User: How can a binder suit a surface that mixes aromatic rings, exposed backbone and charged side chains? My target is a PLD phosphodiesterase domain-containing protein from Halobacteria.

Target: MTRAFTLPSNELAYFIGYTLIHADRVVLVSPWLSDVELRFPVNDQTSSRELLLSEAVAELTDTSITFLINGNEDHNDYIKSRVERNAKVIDVSDLHAKAVITDDWIYAGSANITRRGLLVNRELCKVVTNAHSDVNTYVKEELDIDL

Starting 94-residue minibinder: GIHIDFKAMNKEERLKAIRNIQKEIIELLEEDTKESKQDAGVYVMIVYVKLAGAGVLSDKDFDEVFLLTQKFNKSKSIDDLNKVFDKIIEIIEQ

Co-folded model of the target and the binder:
């Protein structure tokens, strides 16, 4: 039986931090993306309890990280420049979905990975097991994107 | 979907919820399929994330519970699950 969990937006930041450390591969889908602060437990993979997203991406060398962003406007240029050395960034011109996807679990909801999406706005956020075989299959079937 | 709000609960409500969740996860592990083990892993992550978001975990507790979740996720064993939940119960009872 597949369980679906609700997360308020203030829990989403912890979920993202957990996912980045724990998963082998992560696809982050956010039409608007900013260099948000994430909180990490003290561990051997990250240097600080608090890291910006770009810093975490640079330090988590064992995690394969891909961003899907909306590239139609310049608002993502800053974060793209900060993360692209250490993560794959794919511009998707009609992207409106918000998700964090691993082989084992999925967040899907209304929140962009931005300060407002994580801390300010009232958002709907759901977490479920990934019923597809892997990340690529989920992204193909649910978003019609070939990775 | 399952709505868990530890922030809105008092100590006794938290303990009851945690013990019920632990029982549910043990049942998933005993089912012993690929899907049931994935569900168990997600459920443990959700508990950890929600306790963190509710402010239940000190910095030390946040670190210690995380390490226990890592061990559980590698083994998917009931022994390692129980170590996670024993620590969580200890934290809530303080």
């Amino acid at each position: 039986m597949t369980r679906a969990f609700t997360l308020p937006s203030n829990e989403l930041a912890y979920f993202i931090g957990y996912t980045l450390i724990h998963a082998d591969r992560v696809v982050l889908v956010s039409p608007w993306l900013s260099d948000v602060e994430l909180r990490f437990p003290v561990n051997d993979q990250t240097s600080s309890r608090e890291l910006l997203l770009s810093e975490a991406v640079a330090e988590l060398t064992d995690t394969s990280i891909t961003f899907l962003i909306n590239g139609n406007e310049d608002h993502n240029d800053y974060i793209k420049s900060r993360v692209e050395r250490n993560a794959k960034v794919i511009d998707v011109s009609d992207l409106h979905a918000k998700a964090v996807i691993t082989d084992d679990w999925i967040y899907a909801g209304s929140a962009n990975i931005t300060r407002r999406g994580l801390l300010v706005n009232r958002e709907l956020c759901k977490v479920v097991t990934n019923a597809h075989s892997d990340v690529n299959t989920y992204v193909k079937e649910e978003l019609d994107i070939d990775l | 979907g399952i709505h868990i709000d530890f922030k809105a609960m008092n100590k006794e409500e938290r303990l009851k919820a945690i013990r019920n969740i632990q029982k549910e996860i043990i049942e998933l592990l005993e089912e012993d399929t690929k899907e049931s083990k994935q569900d168990a892993g997600v459920y443990v992550m959700i508990v950890y994330v929600k306790l963190a978001g509710a402010g239940v975990l000190s910095d030390k507790d946040f670190d210690e519970v995380f390490l226990l979740t890592q061990k559980f996720n590698k083994s998917k064993s009931i022994d390692d699950l129980n170590k996670v939940f024993d620590k969580i119960i200890e934290i809530i009872e303080q």

Model: It must cover greasy patches while finding partners for the polar groups it buries. All structures and binding effects discussed here are computed, not measured. Each mutant is compared with the template, the best design so far.

User: What do the binder swaps L28K, D59T and F66M do?

Model: On the target, L28 touches R3, D59 pairs with R39 and R49, and F66 covers Y18, I21 and P41. The mutant is predicted to be severely damaging. K28 disengages, T59 forms neither salt bridge, and M66 trades target I21 for H22. Any of these could contribute.

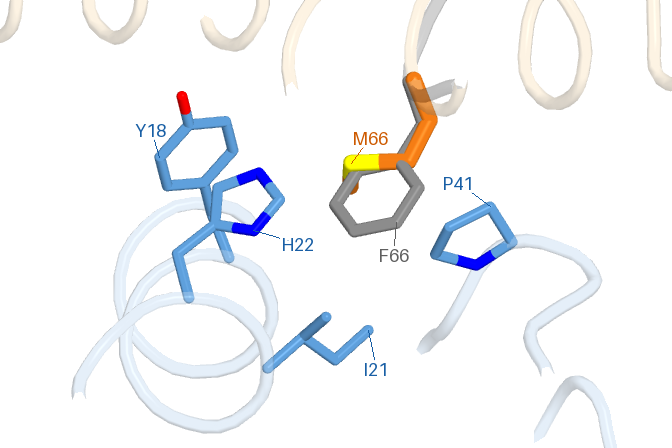
F66M near target Y18, I21, H22 and P41, with the old side chain gray, the new orange and the target blue. Only one of the repeated predictions is pictured each time, with dashes for its possible hydrogen bonds; the text follows the consensus of the predictions, so the two can differ.

User: And I2V, A52L and Q70L?

Model: I2 lies along target R3 to T6, A52 meets target Y14, and Q70 grazes target H22. These swaps are predicted to be tolerated, leaving the template unchanged. L70 rests on H22, while V2 and L52 keep the old contacts, probably explaining the tie.

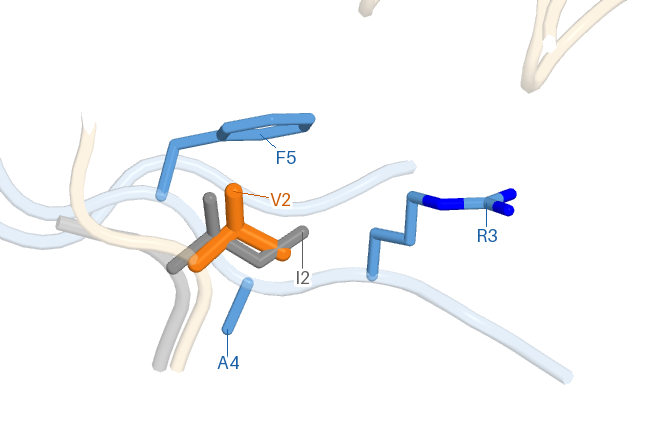
I2V beside target R3, A4 and F5.

User: What about F62V?

Model: F62, on helix 3, nestles among target Y14, R39, F40 and P41. Valine is predicted to be highly damaging. It only brushes Y14, apparently too small for this pocket.

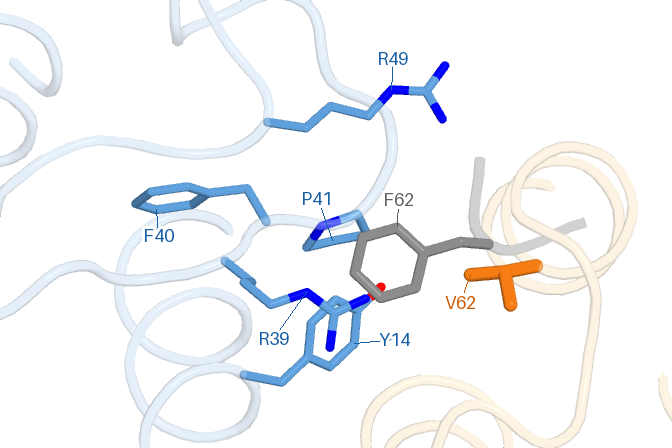
F62V among target Y14, R39, F40 and P41.

User: D39I, Y43S and V49W together?

Model: Along helix 2, D39 hydrogen-bonds to target T129, Y43 covers target R3 and F5, and V49 meets target E11, Y14 and F15. The combination is predicted to be severely damaging. No reliable binding arrangement emerges, so crowding by tryptophan is only a guess.

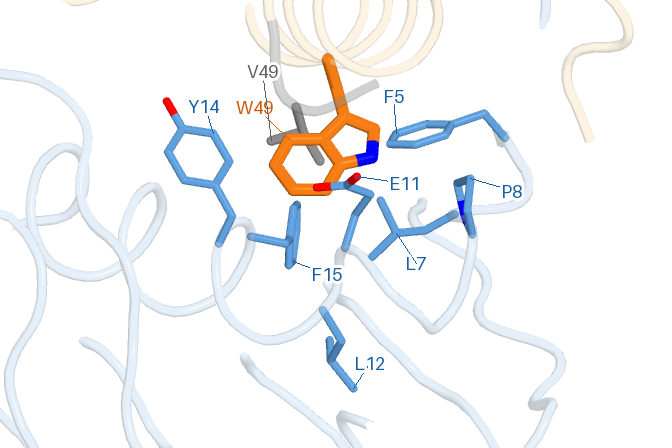
V49W near target E11, Y14 and F15.

User: How does D63L fare?

Model: D63 touches target P41 and V42, hydrogen-bonds to the latter's backbone and pairs with target R49. Leucine is predicted to be very damaging. The binder shifts and L63 makes little contact, probably leaving the lost polar bonds uncompensated.

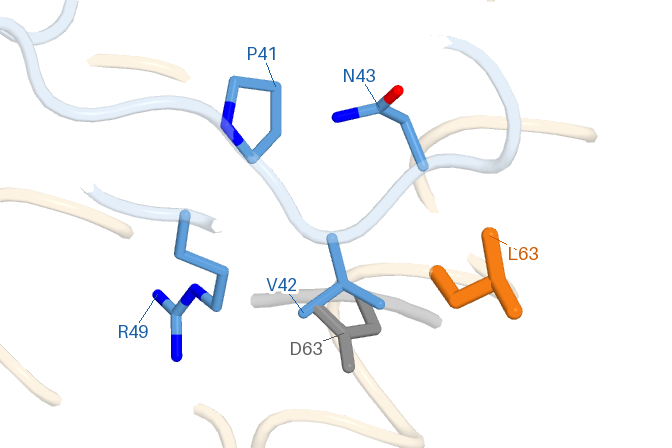
D63L beside target P41, V42 and R49.

User: And D63W?

Model: Replacing that same aspartate with tryptophan is predicted to be strongly damaging too. W63 touches only target V42, and binder D59 loses its bridge to target R39. Bulk alone seems insufficient.

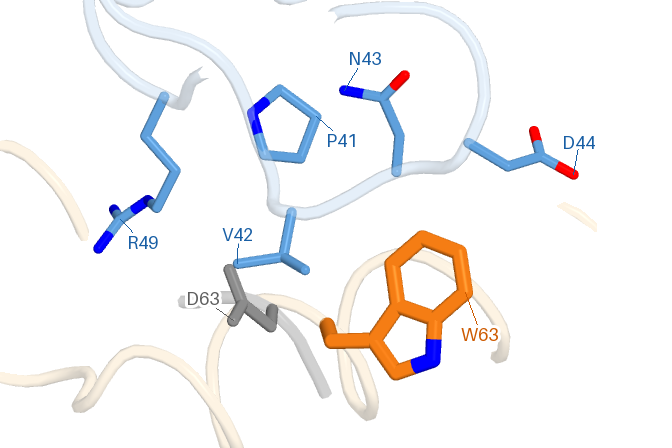
D63W near target V42, N43 and R49.

User: What about Y43H, A52N and D59R?

Model: Y43 contacts target R3 and F5, A52 target Y14, and D59 target R39 and R49. This mutant is predicted to be severely damaging. The binder moves, H43 and R59 disengage, and N52 bonds to target T129. Repulsion between arginines may contribute.

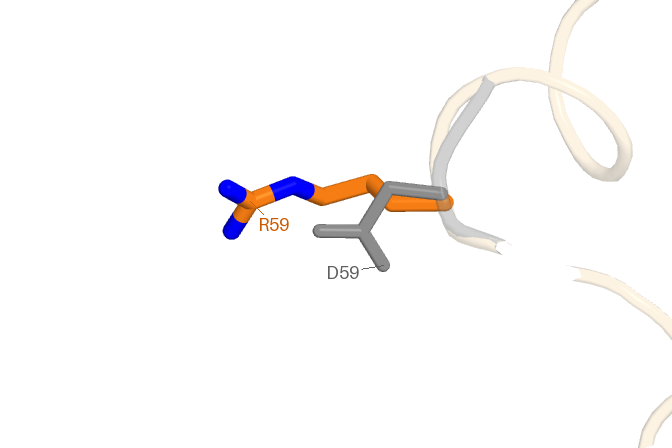
D59R, with the old binder laid onto the new pose and no target residue close enough to draw.

User: What does D63I do?

Model: It removes the aspartate's bonds to target V42 and R49, and is predicted to be highly damaging. I63 merely skims V42, and binder D59 loses its bridge to target R39, so little appears to repay the loss.

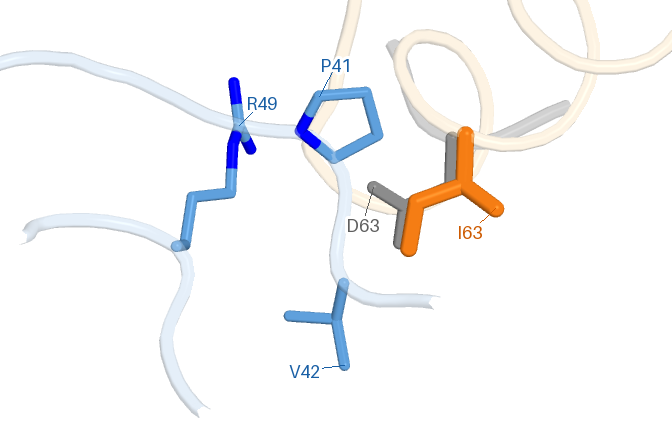
D63I beside target P41, V42 and R49.

User: V42I, K50Y and D63L?

Model: Binder V42 touches target F5 and T129, K50 engages target T6 and E11, and D63 pairs with target R49. The set is predicted to be very damaging. I42 adds target W105 and V127, while Y50 trades E11 for target P8. Given its effect alone, D63L could explain the result.

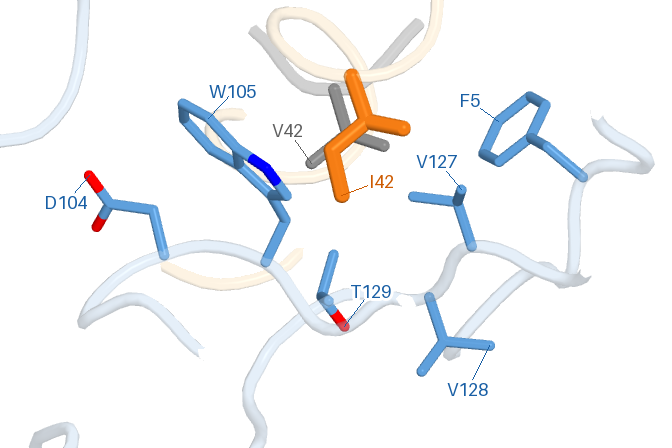
V42I among target F5, W105, V127 and T129.

User: How about D39Y?

Model: D39 hydrogen-bonds to target T129. Tyrosine is predicted to be tolerated, but is not carried forward. It lies against target T2, F5 and T129 and bonds to the R3 backbone, plausibly offsetting the lost bond.

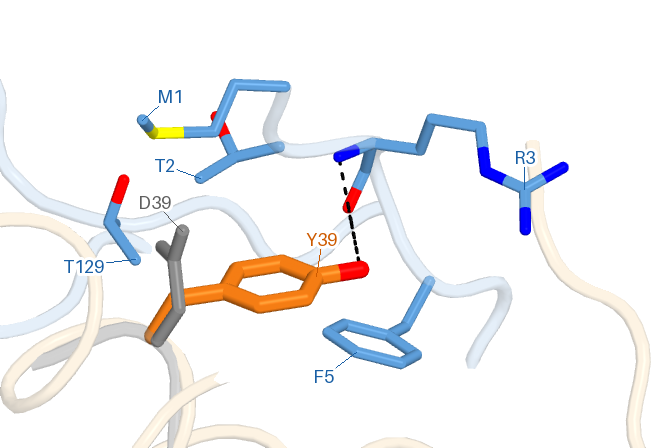
D39Y near target T2, R3, F5 and T129.

User: And V49M?

Model: V49 sits against target E11, Y14 and F15. Methionine is predicted to be severely damaging. The binder cannot be placed reliably, perhaps because a long side chain does not fit here.

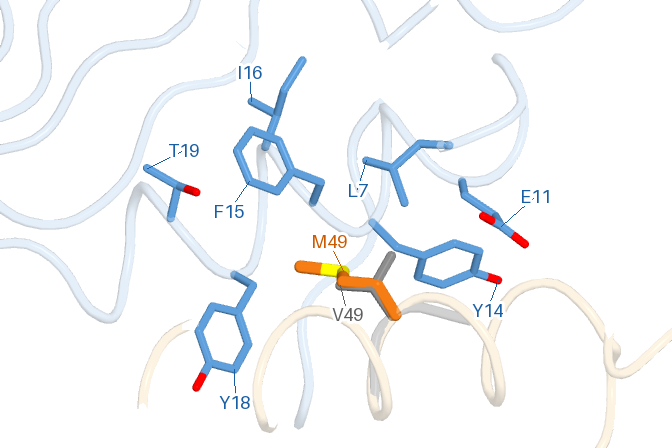
V49M laid onto the template's pose, near target E11, Y14 and F15.

User: What happens with V42T?

Model: Binder V42 rests on target F5 and T129. Threonine is predicted to be advantageous, and this mutant becomes the template. T42 keeps F5 and hydrogen-bonds to target W105 and T129. A hydroxyl on a valine-like shape probably suits this partly polar spot.

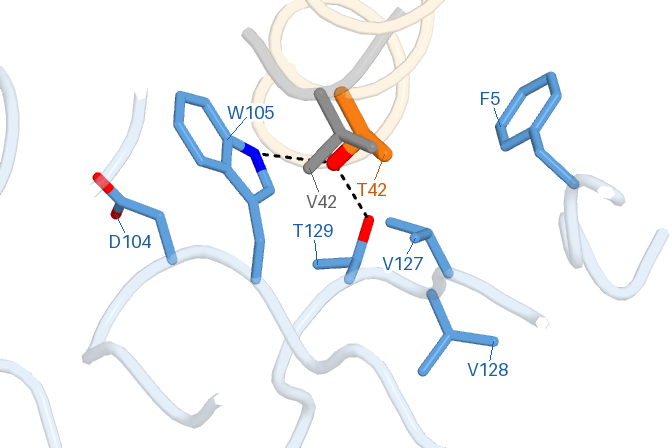
V42T among target F5, W105 and T129.

User: D39T, V49I and F66Y?

Model: D39 bonds to target T129, V49 meets target E11, Y14 and F15, and F66 covers target Y18, I21 and P41. The trio is predicted to be tolerated; the template stays. T39 still touches T129, I49 trades E11 for Y18, and Y66 adds target N43. Similar shapes likely preserve the fit.

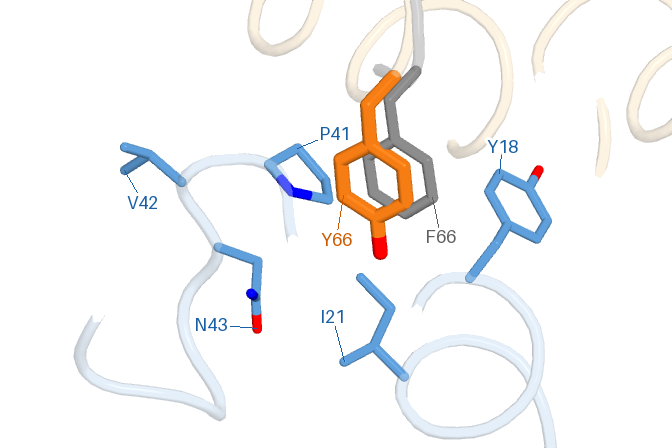
F66Y near target Y18, I21, P41 and N43.

User: What about F62Y?

Model: F62 fills the pocket of target Y14, R39, F40 and P41. Adding a hydroxyl is predicted to be damaging. Y62 keeps the same neighbours, so the contacts do not explain why.

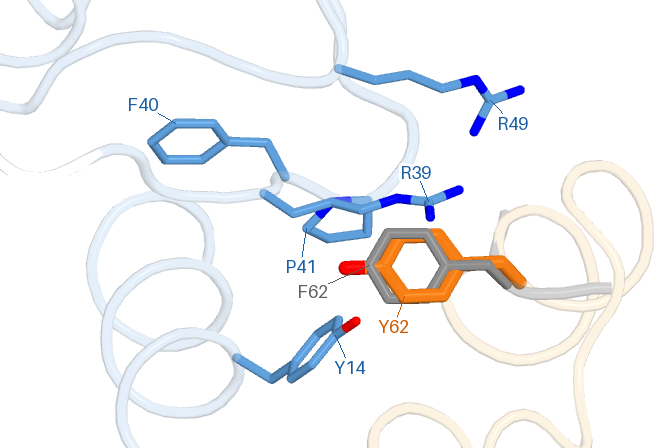
F62Y among target Y14, R39, F40 and P41.

User: And I2M, V49A and D63E?

Model: I2 pairs its backbone with target A4 and T6, V49 meets target E11, Y14 and F15, and D63 bonds to target V42 and R49. Together the swaps are predicted to be strongly damaging. M2 and E63 lose those bonds and A49 retains only F15, so the cost may be shared.

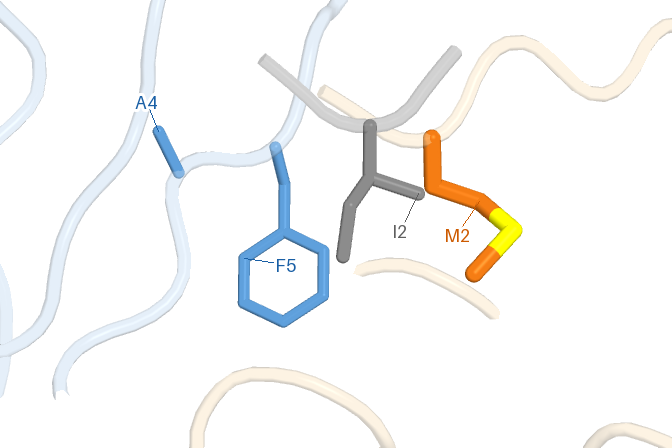
I2M beside target A4 and F5.

User: How do I2D, Q38N and G53H fare?

Model: I2 lines target A4 to T6, Q38 touches target T129, and G53's backbone bonds to target N10. The mutant is predicted to be damaging. D2 pairs with target R3, N38 nearly leaves T129, and H53 covers target N10, E11 and Y14. Lost backbone pairing may outweigh the gains.

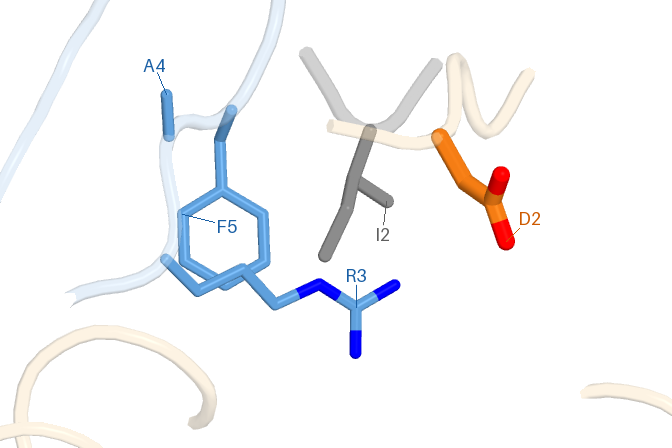
I2D beside target R3, A4 and F5.

User: D39E, Y48F and Q70L?

Model: D39 bonds to target T129, Y48 touches target Y18, and Q70 grazes target Y18 and H22. This combination is predicted to be advantageous and becomes the template. E39 reaches target R3 with a salt bridge and a bond to its backbone, F48 keeps Y18, and L70 covers target Y18, I21 and H22. Longer reach and extra burial may both help, though no swap is isolated.

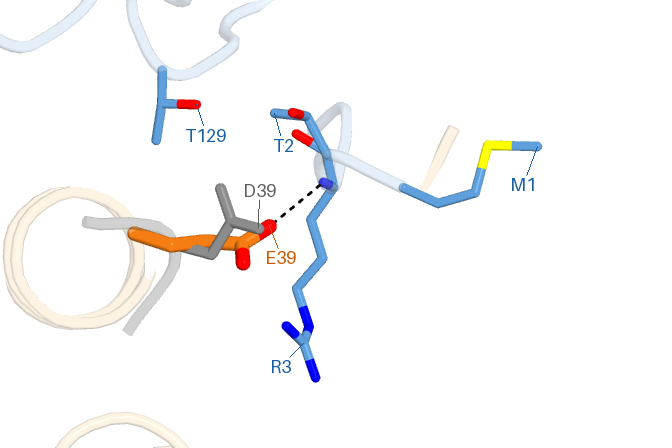
D39E near target R3 and T129.

User: What does D63Y do?

Model: D63 now touches target P41 and pairs with target R49, without its earlier backbone bond. Tyrosine is predicted to be tolerated, and the template stands. Y63 spreads over target P41, V42, T46 and S47. That may supply compensation the other replacements lack, although the template also differs.

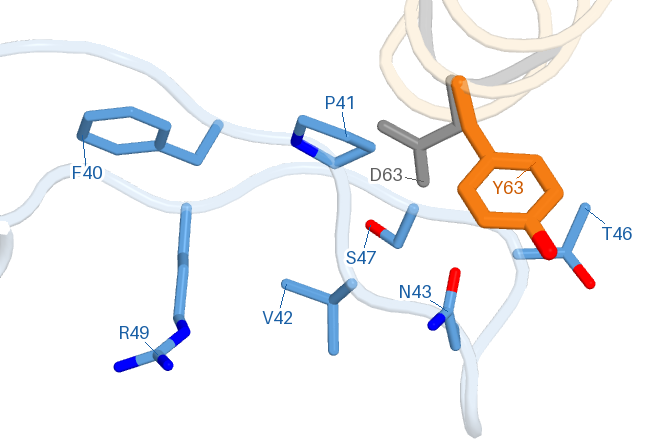
D63Y near target P41, V42, T46 and S47.

User: Which design is best overall?

Model: The one carrying D39E, V42T, Y48F and Q70L, together predicted to be highly advantageous over the start, with a confidently modelled interface.

Its sequence: GIHIDFKAMNKEERLKAIRNIQKEIIELLEEDTKESKQEAGTYVMIVFVKLAGAGVLSDKDFDEVFLLTLKFNKSKSIDDLNKVFDKIIEIIEQ

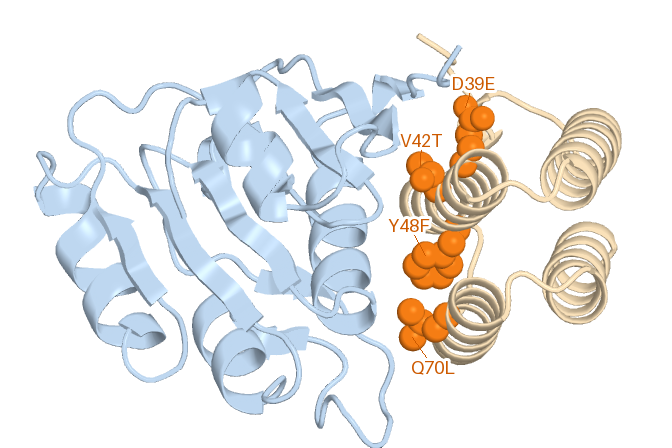
The final complex, with the target pale blue, the binder pale orange and the changed side chains as orange spheres.

User: What does this target want from a binder?

Model: The predictions favor isoleucine or valine at binder position 2, with its backbone paired to target A4 and T6. On helix 2, they favor threonine at 42 against target F5 and W105, although its hydrogen bond to W105 does not persist, and valine or isoleucine at 49 against target Y14 and F15. On helix 3, they favor phenylalanine at 62, an aromatic ring at 66, and aspartates at 59 and 63 facing the target's arginines, with tyrosine an alternative at 63 in the final design. Binder E39, F48 and L70 are favored as a group.

They argue against long side chains at 49, valine or tyrosine at 62, and leucine, isoleucine or tryptophan at 63. Losing the acid at 59 also looks costly, though that evidence comes only from combined swaps.